# Shaping a nanobody against a Bacillus Knr4/Smi1-like protein

The starting design is a 115-residue nanobody (VHH) whose three CDR loops sit against a helical patch and neighboring loops of a Knr4/Smi1-like domain-containing protein from Bacillus. All structures and outcomes here are computed, so they are plausible but untested by experiment.

Target sequence: MQNIIIKKLEPVYGKDKKTVRTGTRVFGNIDKVNWMNVVNPPLSKEEIQVFEDEMETVFPEPYKYLLSLMNGSFLANLVRIAGQPKIGGLSDEEEYFQPFDLYSFQQLYASKKIPDSYFVFADSMDLGTIYAISEENRVLELHLRNKKVLRDLGTMEEWLDLLLEEAIRI

Starting design: QVQLVESGGGLVQAGGSLRLSCAASGFTVSDYIMAWYRQAPGKEREWVAAIDIDDSETKYADSVKGRFTISRDNAKNTVYLQMNSLKPEDTAVYYCYVFSPRRYWGQGTQVTVSA

Predicted structure:
């Protein structure tokens, strides 16, 4: 059974898709290497635990939910969601589609203006936004430059629904 | 097209200083988080320093904190890494990095710190 991300994207893009050897699914070709949507394969419960151990932290439930659907992604040609990249043994194309690593995401976006309790996991350079999970498991949209909270986007499920509706507007 | 060109590397004695430069073209450095990474022989590339979009916030790896300073000159579209109190363990190729949806690295500049 396909997960909800793939189930939403597949009918809309038709033949304009492919699956690479690593299992990454891509939809809506823009040019030789760029696609409207890049969906990396999900992590198992065991793989998520290994990822938490490597990061020396326990992830918020909403982020674990995302990882169970996709190990990072780039959606709607707008939003980049961090994950755990595979290191080594990849062709150039396979490496190109690996997610941006969560550790670097959090190091690069770390700021005194963002509460330590927020879990930064995604961004949109085009929209000028950062996305974080609050202590209350809400997805918050922050202004990329000044770090102010712009919106409470609700639960992870609610945010994904909005994002996927944008991803299918071709 | 996006280009990052590092310069300012060289051989220096322990305790000395160097200033690295990263000249950028194809984008505006103030619109992105800019960073320096380094890679010593036989080791993985590691993050060294980053400067936020608004220049108000800089961040450093613990190993360089207090000794290195990242800055940028928006008029020259250039990022700098001032390295003071250099140690032999700072010996590495130093890479400029723009944190954008596409991963762009410079070619690197060699820093060698002799005992």
């Amino acid at each position: 059974m396909q997960n909800i991300i793939i189930k939403k994207l597949e009918p809309v893009y038709g033949k304009d898709k492919k699956t690479v050897r690593t299992g990454t699914r891509v939809f809506g070709n823009i040019d030789k290497v760029n696609w409207m949507n890049v969906v990396n394969p999900p992590l198992s419960k065991e793989e998520i635990q290994v990822f938490e151990d490597e990061m020396e932290t326990v992830f918020p439930e909403p982020y674990k939910y995302l990882l169970s659907l996709m190990n990072g992604s780039f959606l709607a040609n707008l939003v980049r969601i961090a994950g755990q990249p595979k290191i080594g043994g990849l062709s150039d194309e396979e490496e190109y589609f690996q997610p941006f690593d969560l550790y670097s995401f959090q190091q690069l976006y770390a700021s005194k203006k963002i509460p330590d309790s927020y879990f930064v996991f995604a961004d949109s350079m085009d929209l000028g936004t950062i996305y974080a999970i609050s202590e209350e498991n809400r997805v918050l949209e922050l202004h990329l430059r000044n770090k102010k909270v712009l919106r409470d986007l609700g639960t992870m499920e609610e945010w994904l629904d909005l994002l996927l509706e944008e991803a299918i507007r071709i | 097209q996006v280009q990052l060109v590092e310069s300012g590397g060289g051989l220096v004695q322990a305790g000395g200083s160097l200033r690295l430069s990263c000249a950028a073209s194809g984008f505006t450095v103030s619109d992105y988080i800019m960073a320096w990474y380094r890679q010593a022989p036989g080791k993985e590339r590691e993050w060294v320093a980053a400067i936020d979009i608004d220049d108000s916030e800089t961040k450093y790896a613990d190993s360089v904190k207090g000794r290195f300073t990242i800055s940028r000159d928006n008029a020259k579209n250039t990022v700098y890494l001032q390295m003071n109190s250099l140690k032999p363990e700072d010996t590495a190729v130093y890479y400029c990095y723009v944190f954008s949806p596409r991963r762009y690295w410079g070619q690197g500049t060699q820093v060698t710190v002799s005992a």

Numbering is sequential along each chain, without an antibody scheme. The binder's Ile33 and Phe99 lie against target Leu108 and Tyr109, while its Asp31 and Asp52 form salt bridges with target Arg145 and Lys147. Binder Glu57 and Lys59 hydrogen-bond to the target stretch from Leu108 to Lys112. Each mutant is built from, and compared with, the best design so far.

## The helical patch and its bordering loops

What happens when the binder takes S30D, F99V and R103Q? The calculation favors this mutant, and all three changes carry forward. In CDR3, Val99 keeps target Leu108 and Tyr109 but gives up Arg80, Phe100 and Phe105, and Gln103 loses a hydrogen bond to the backbone of target Pro99. Position 30 in CDR1 only grazes target Arg145 either way. These contacts do not explain the gain.

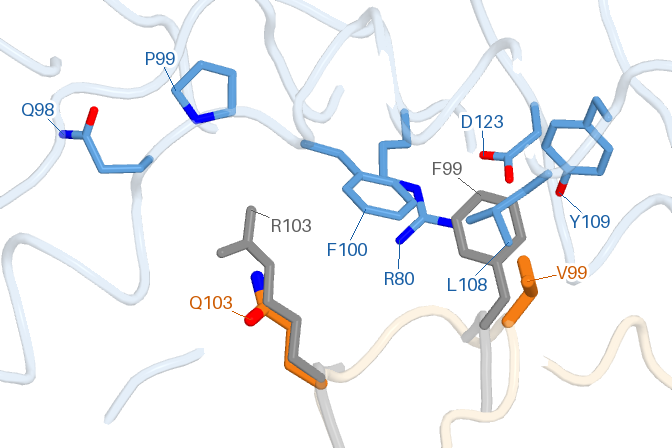
F99V and R103Q near target Arg80, Pro99, Phe100, Leu108 and Tyr109, with old side chains gray, new ones orange and target residues blue. These views use one predicted model apiece and draw its polar contacts as dashes; the text counts only contacts that most of the models share.

How do A35L and I53T fare? They are predicted to be strongly deleterious, and the binder cannot be placed reliably. Ala35 in CDR1 had brushed target Leu108, and Ile53 in CDR2 had rested on target Arg145. Leucine may crowd a small space, or threonine may offer too little nonpolar surface.

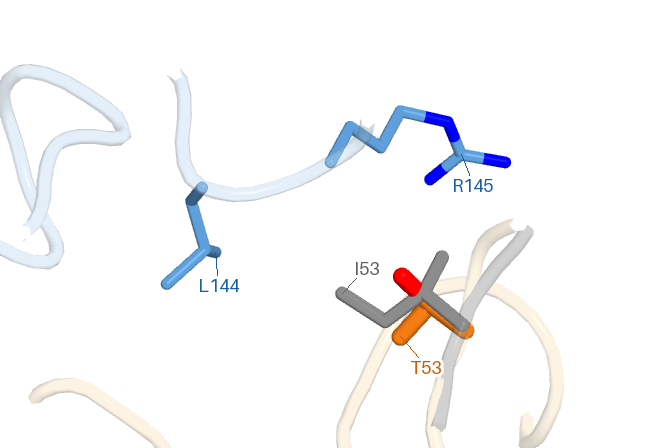
I53T, laid onto the earlier design's pose, beside target Leu144 and Arg145.

What about K59D with P101V? The calculation strongly disfavors the pair and finds no dependable pose. Lys59 in CDR2 had donated hydrogen bonds to the backbone of target Leu108 and Ala110, which aspartate cannot do. Replacing Pro101, which lay against target Met125, may also reshape CDR3.

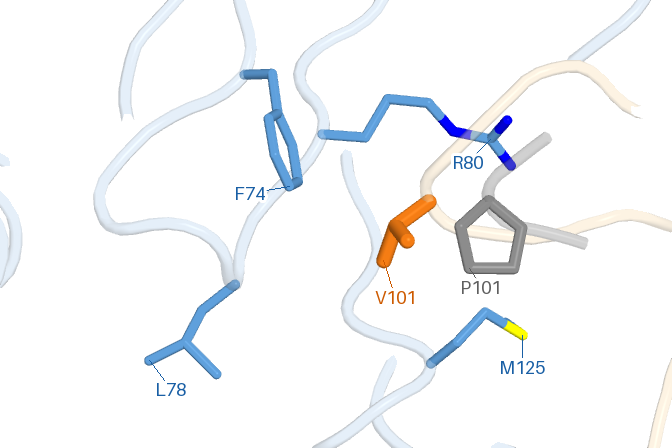
P101V near target Phe74, Leu78, Arg80 and Met125.

What do P101R and Q103P do in CDR3? They are predicted to be beneficial, and both join the best design so far. Arg101 keeps the contact with target Met125, hydrogen-bonds to the side chain and backbone of target Asn77, and forms a salt bridge with target Asp126. Position 103 has no lasting contact before or after. Arginine's reach and charge are a plausible explanation, though proline could contribute by stiffening the loop.

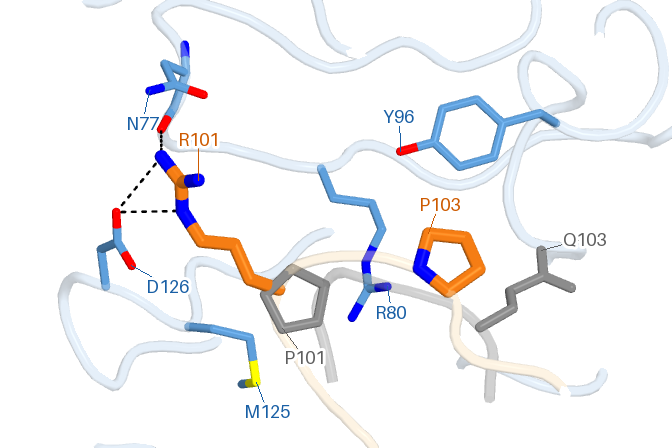
P101R and Q103P with target Asn77, Tyr96, Met125 and Asp126.

How does the design respond to K59E and Y97R? This mutant is heavily disfavored, and its placement becomes uncertain. Glutamate cannot replace Lys59 as a donor to the target backbone. In CDR3, arginine puts a charge where Tyr97 had met the ring of target Phe100. Either change could be responsible.

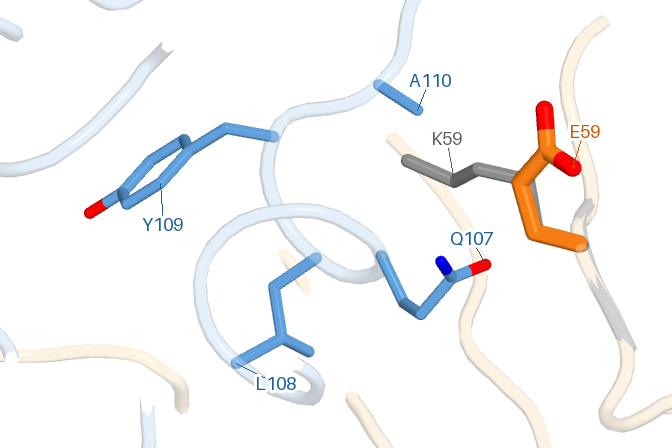
K59E, superimposed on the earlier design's pose, beside target Gln107, Leu108 and Ala110.

## The Ser111 loop and the surface around Arg80

What follows from E57Q and P103L? The predicted effect is strongly deleterious. Glu57 in CDR2 had lain against target Ser111 and Lys112 and hydrogen-bonded to the latter's backbone, whereas glutamine only skims Ala110 and Ser111. Binder Leu103 now meets target Tyr96, and binder Tyr97 gains a hydrogen bond to target Arg80. These additions may not make up for losing an acid beside a lysine-bearing loop.

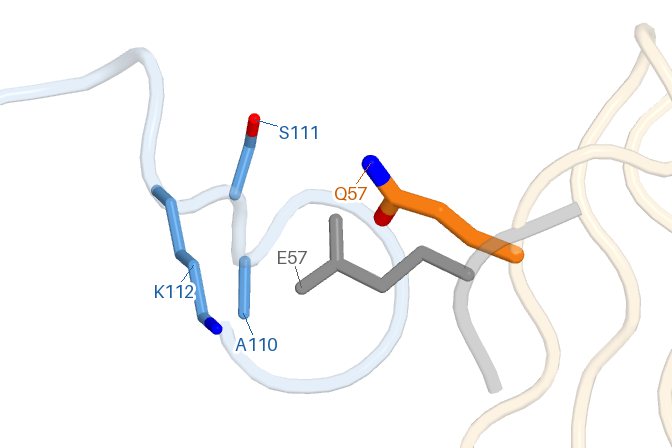
E57Q beside target Ala110, Ser111 and Lys112.

And E57D together with R101P? The calculation disfavors them by a wide margin. Asp57 keeps the charge but holds no steady contact, probably because it is shorter. Pro101 touches target Phe74 and Met125 but forfeits the polar links to Asn77 and Asp126. The mutant falls behind even though binder Tyr97 again bonds to target Arg80.

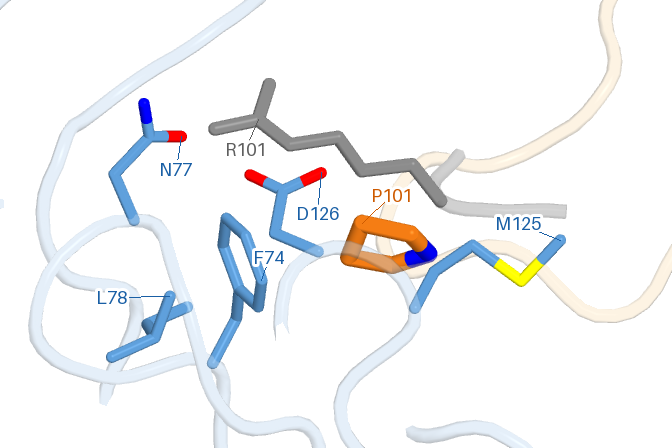
R101P among target Phe74, Asn77, Met125 and Asp126.

What is the effect of D54E and S100N? They are predicted to be roughly neutral and are not kept. In CDR2, Glu54 still leans on target Arg145 but loses aspartate's salt bridges to it and to Lys113, suggesting that these are dispensable. Binder position 100 bonds to target Arg80 through its own backbone, which asparagine preserves.

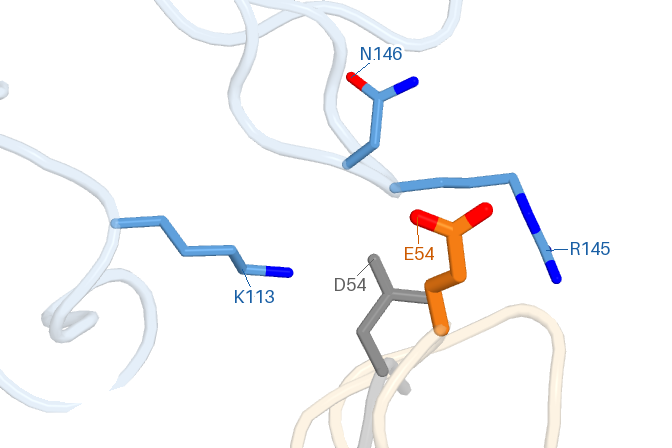
D54E near target Lys113, Arg145 and Asn146.

How do V99I, S100I and P103M play out in CDR3? Together they are strongly disfavored. Val99 touches only target Leu108 in the best design so far, and Ile99 adds Arg80, Phe100 and Phe105. Met103 also reaches target Phe100, and Ile100 retains the backbone bond to target Arg80. The contacts leave the loss unexplained, showing that a fuller interface need not be a favored one.

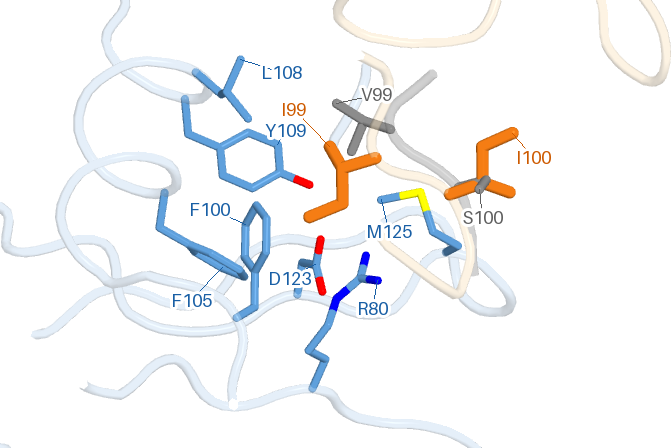
V99I and S100I with target Arg80, Phe100, Phe105 and Leu108.

## The charged rim and the Leu108 surface

What comes of D52E and R101L? The pair is predicted to be highly deleterious, with no trustworthy pose. Both changes alter salt bridges: binder Asp52 had paired with target Lys147, and binder Arg101 with target Asp126. Glutamate may misplace the first charge, and leucine removes the second.

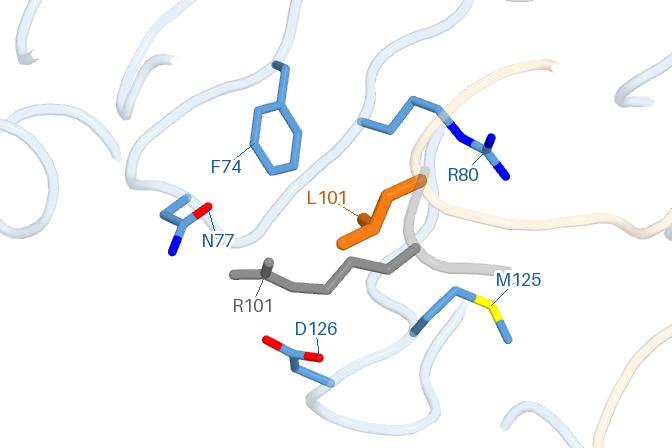
R101L near target Phe74, Asn77, Met125 and Asp126.

Where do A50M and K59L leave the design? It is sharply disfavored and has no settled position on the target. In CDR2, Ala50 had only grazed target Leu108, but there may be no room for methionine. Leucine's side chain cannot make Lys59's hydrogen bonds to the target backbone.

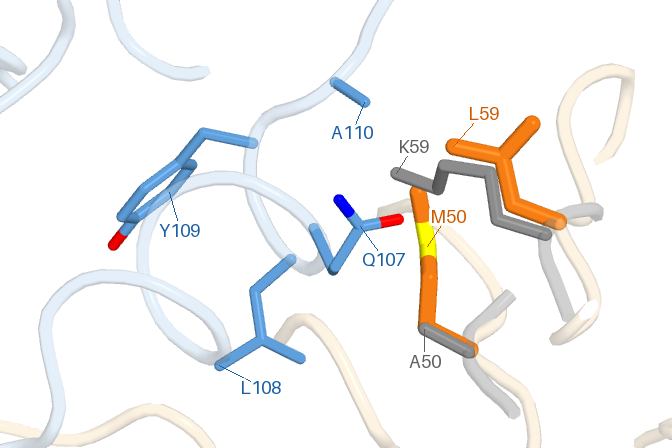
K59L and A50M beside target Gln107, Leu108, Tyr109 and Ala110.

What if I33W accompanies R101A? The calculation strongly disfavors this mutant and leaves its pose unresolved. Ile33 in CDR1 had fitted against target Leu108 and Tyr109, where tryptophan may be too bulky. Alanine has neither the length nor the charge with which Arg101 engaged target Asn77 and Asp126.

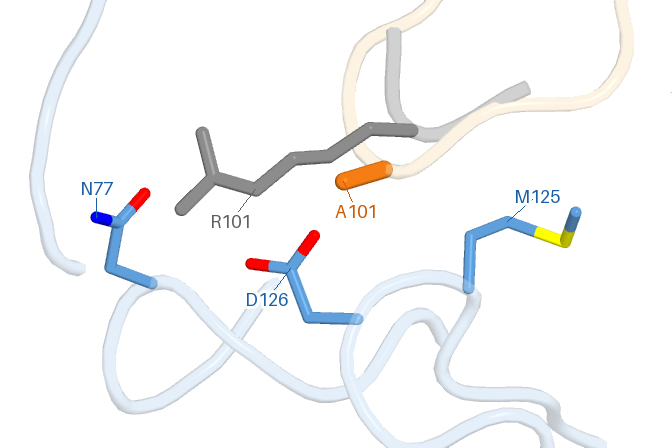
R101A with target Asn77, Met125 and Asp126.

## The CDR3 face and the CDR2 edge

How do three aromatic changes, D55Y, S100Y and R102F, fare? They are predicted to be very deleterious, and no reliable complex emerges. Binder Asp55 had lightly touched target Lys113, Ser100 had bonded to target Arg80, and Arg102 had hydrogen-bonded to target Asn34. Added bulk or lost polar contact could account for the result.

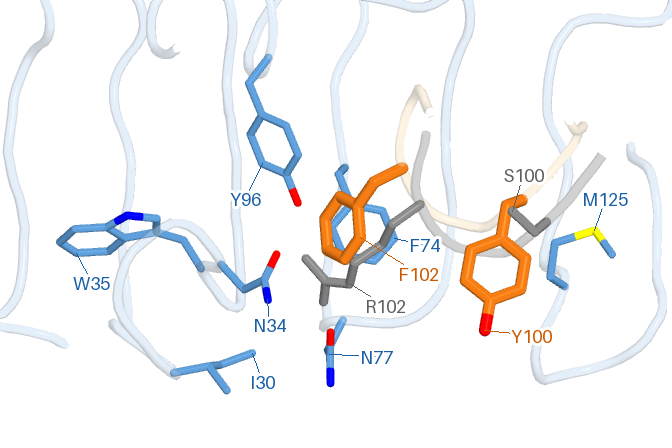
R102F and S100Y near target Asn34, Trp35, Phe74 and Tyr96.

What happens with E57D, V99F and R101P? The calculation disfavors this mutant. Asp57 scarcely reaches target Ser111, and Pro101 again loses target Asn77 and Asp126. However, Phe99 spreads across target Arg80, Phe100, Phe105, Leu108 and Tyr109, and binder Arg102 gains a hydrogen bond to target Tyr96. The setback is smaller than with E57D and R101P alone, which points to a benefit from V99F in this setting.

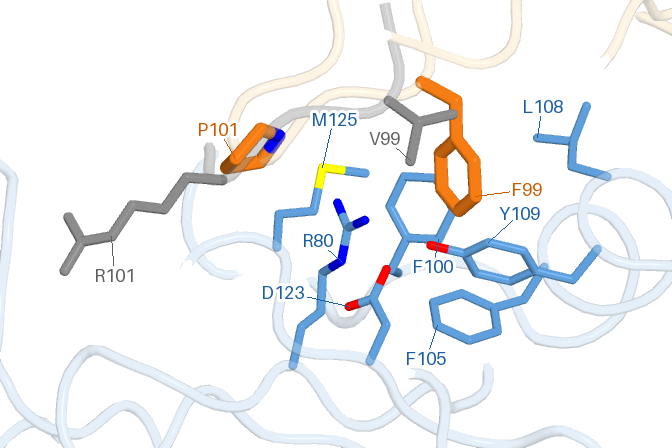
V99F and R101P with target Arg80, Phe100, Phe105, Leu108 and Met125.

What about I53L with V99F? The calculation strongly favors this mutant, which becomes the best design so far. Leu53 rests on target Arg145 as isoleucine did. Phe99 again covers target Arg80 and the helical patch, and binder Arg102 bonds to target Tyr96. A broad ring plausibly suits this aromatic surface, although Leu53 may share the credit. The earlier gain with F99V may therefore have come from its companion changes, or depended on the different CDR3 sequence.

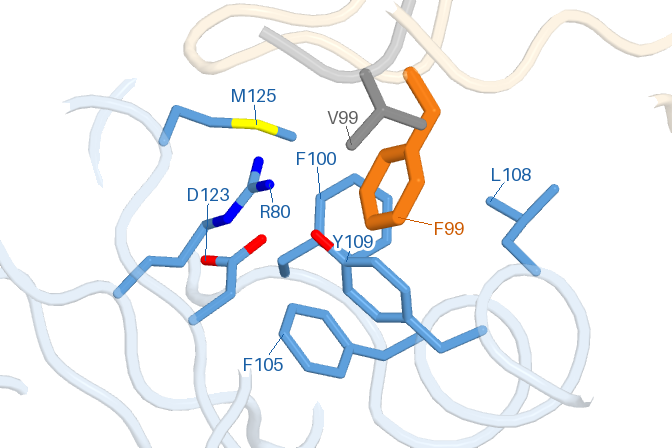
V99F against target Arg80, Phe100, Phe105, Leu108 and Tyr109.

What do K59W and R102F bring? Their predicted effect is severely deleterious, with no credible placement. Binder Lys59 had been bonding to the backbone of target Gln107, Leu108 and Ala110, and binder Arg102 to the backbone and side chain of target Tyr96. Rigid aromatic groups probably cannot reproduce what these flexible, charged donors do.

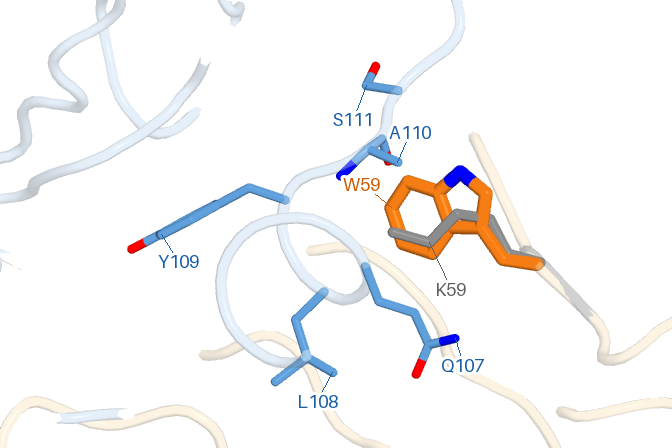
K59W, overlaid on the earlier design's pose, beside target Gln107, Leu108 and Ala110.

## The whole interface

The best design overall is the mutant made with I53L and V99F. It differs from the start by S30D, I53L, P101R and R103P, with Phe99 restored. The calculation strongly favors it over the starting design and models its interface with confidence.

Final design: QVQLVESGGGLVQAGGSLRLSCAASGFTVDDYIMAWYRQAPGKEREWVAAIDLDDSETKYADSVKGRFTISRDNAKNTVYLQMNSLKPEDTAVYYCYVFSRRPYWGQGTQVTVSA

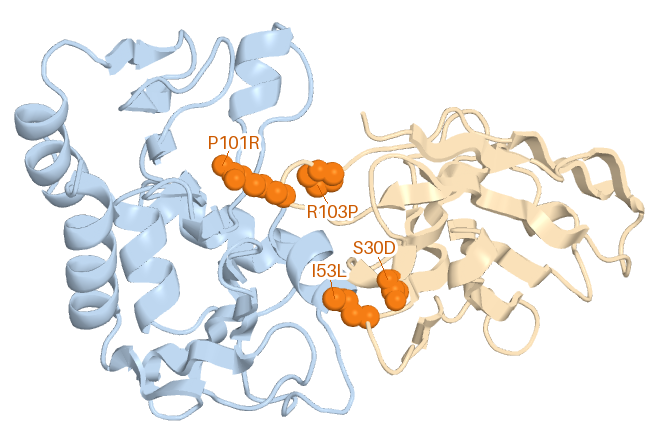
The final complex, with the target pale blue, the binder pale orange and side chains that differ from the start as orange spheres.

The predictions favor a nonpolar center, with binder Phe99 spanning the target's helical patch and Ile33 and Tyr97 beside it on target Leu108. Around that center they favor long, positively charged hydrogen-bond donors: Lys59 for the backbone at the end of the target helix, Arg101 for target Asn77 and Asp126, and Arg102 for target Tyr96. Acidic binder residues face the basic rim, with Glu57 reaching target Ser111 and Lys112, and Asp31, Asp52 and Asp55 pairing with target Arg145, Lys147 and Lys113, respectively. Binder Leu53 adds nonpolar contact with Arg145.

The predictions argue against replacing the binder's Lys59, Arg101 or Arg102, shortening or neutralizing Glu57, and placing larger hydrophobic side chains at binder positions 33, 35, 50 or 100. Because these changes all came in combinations, each warning about a single position remains an inference.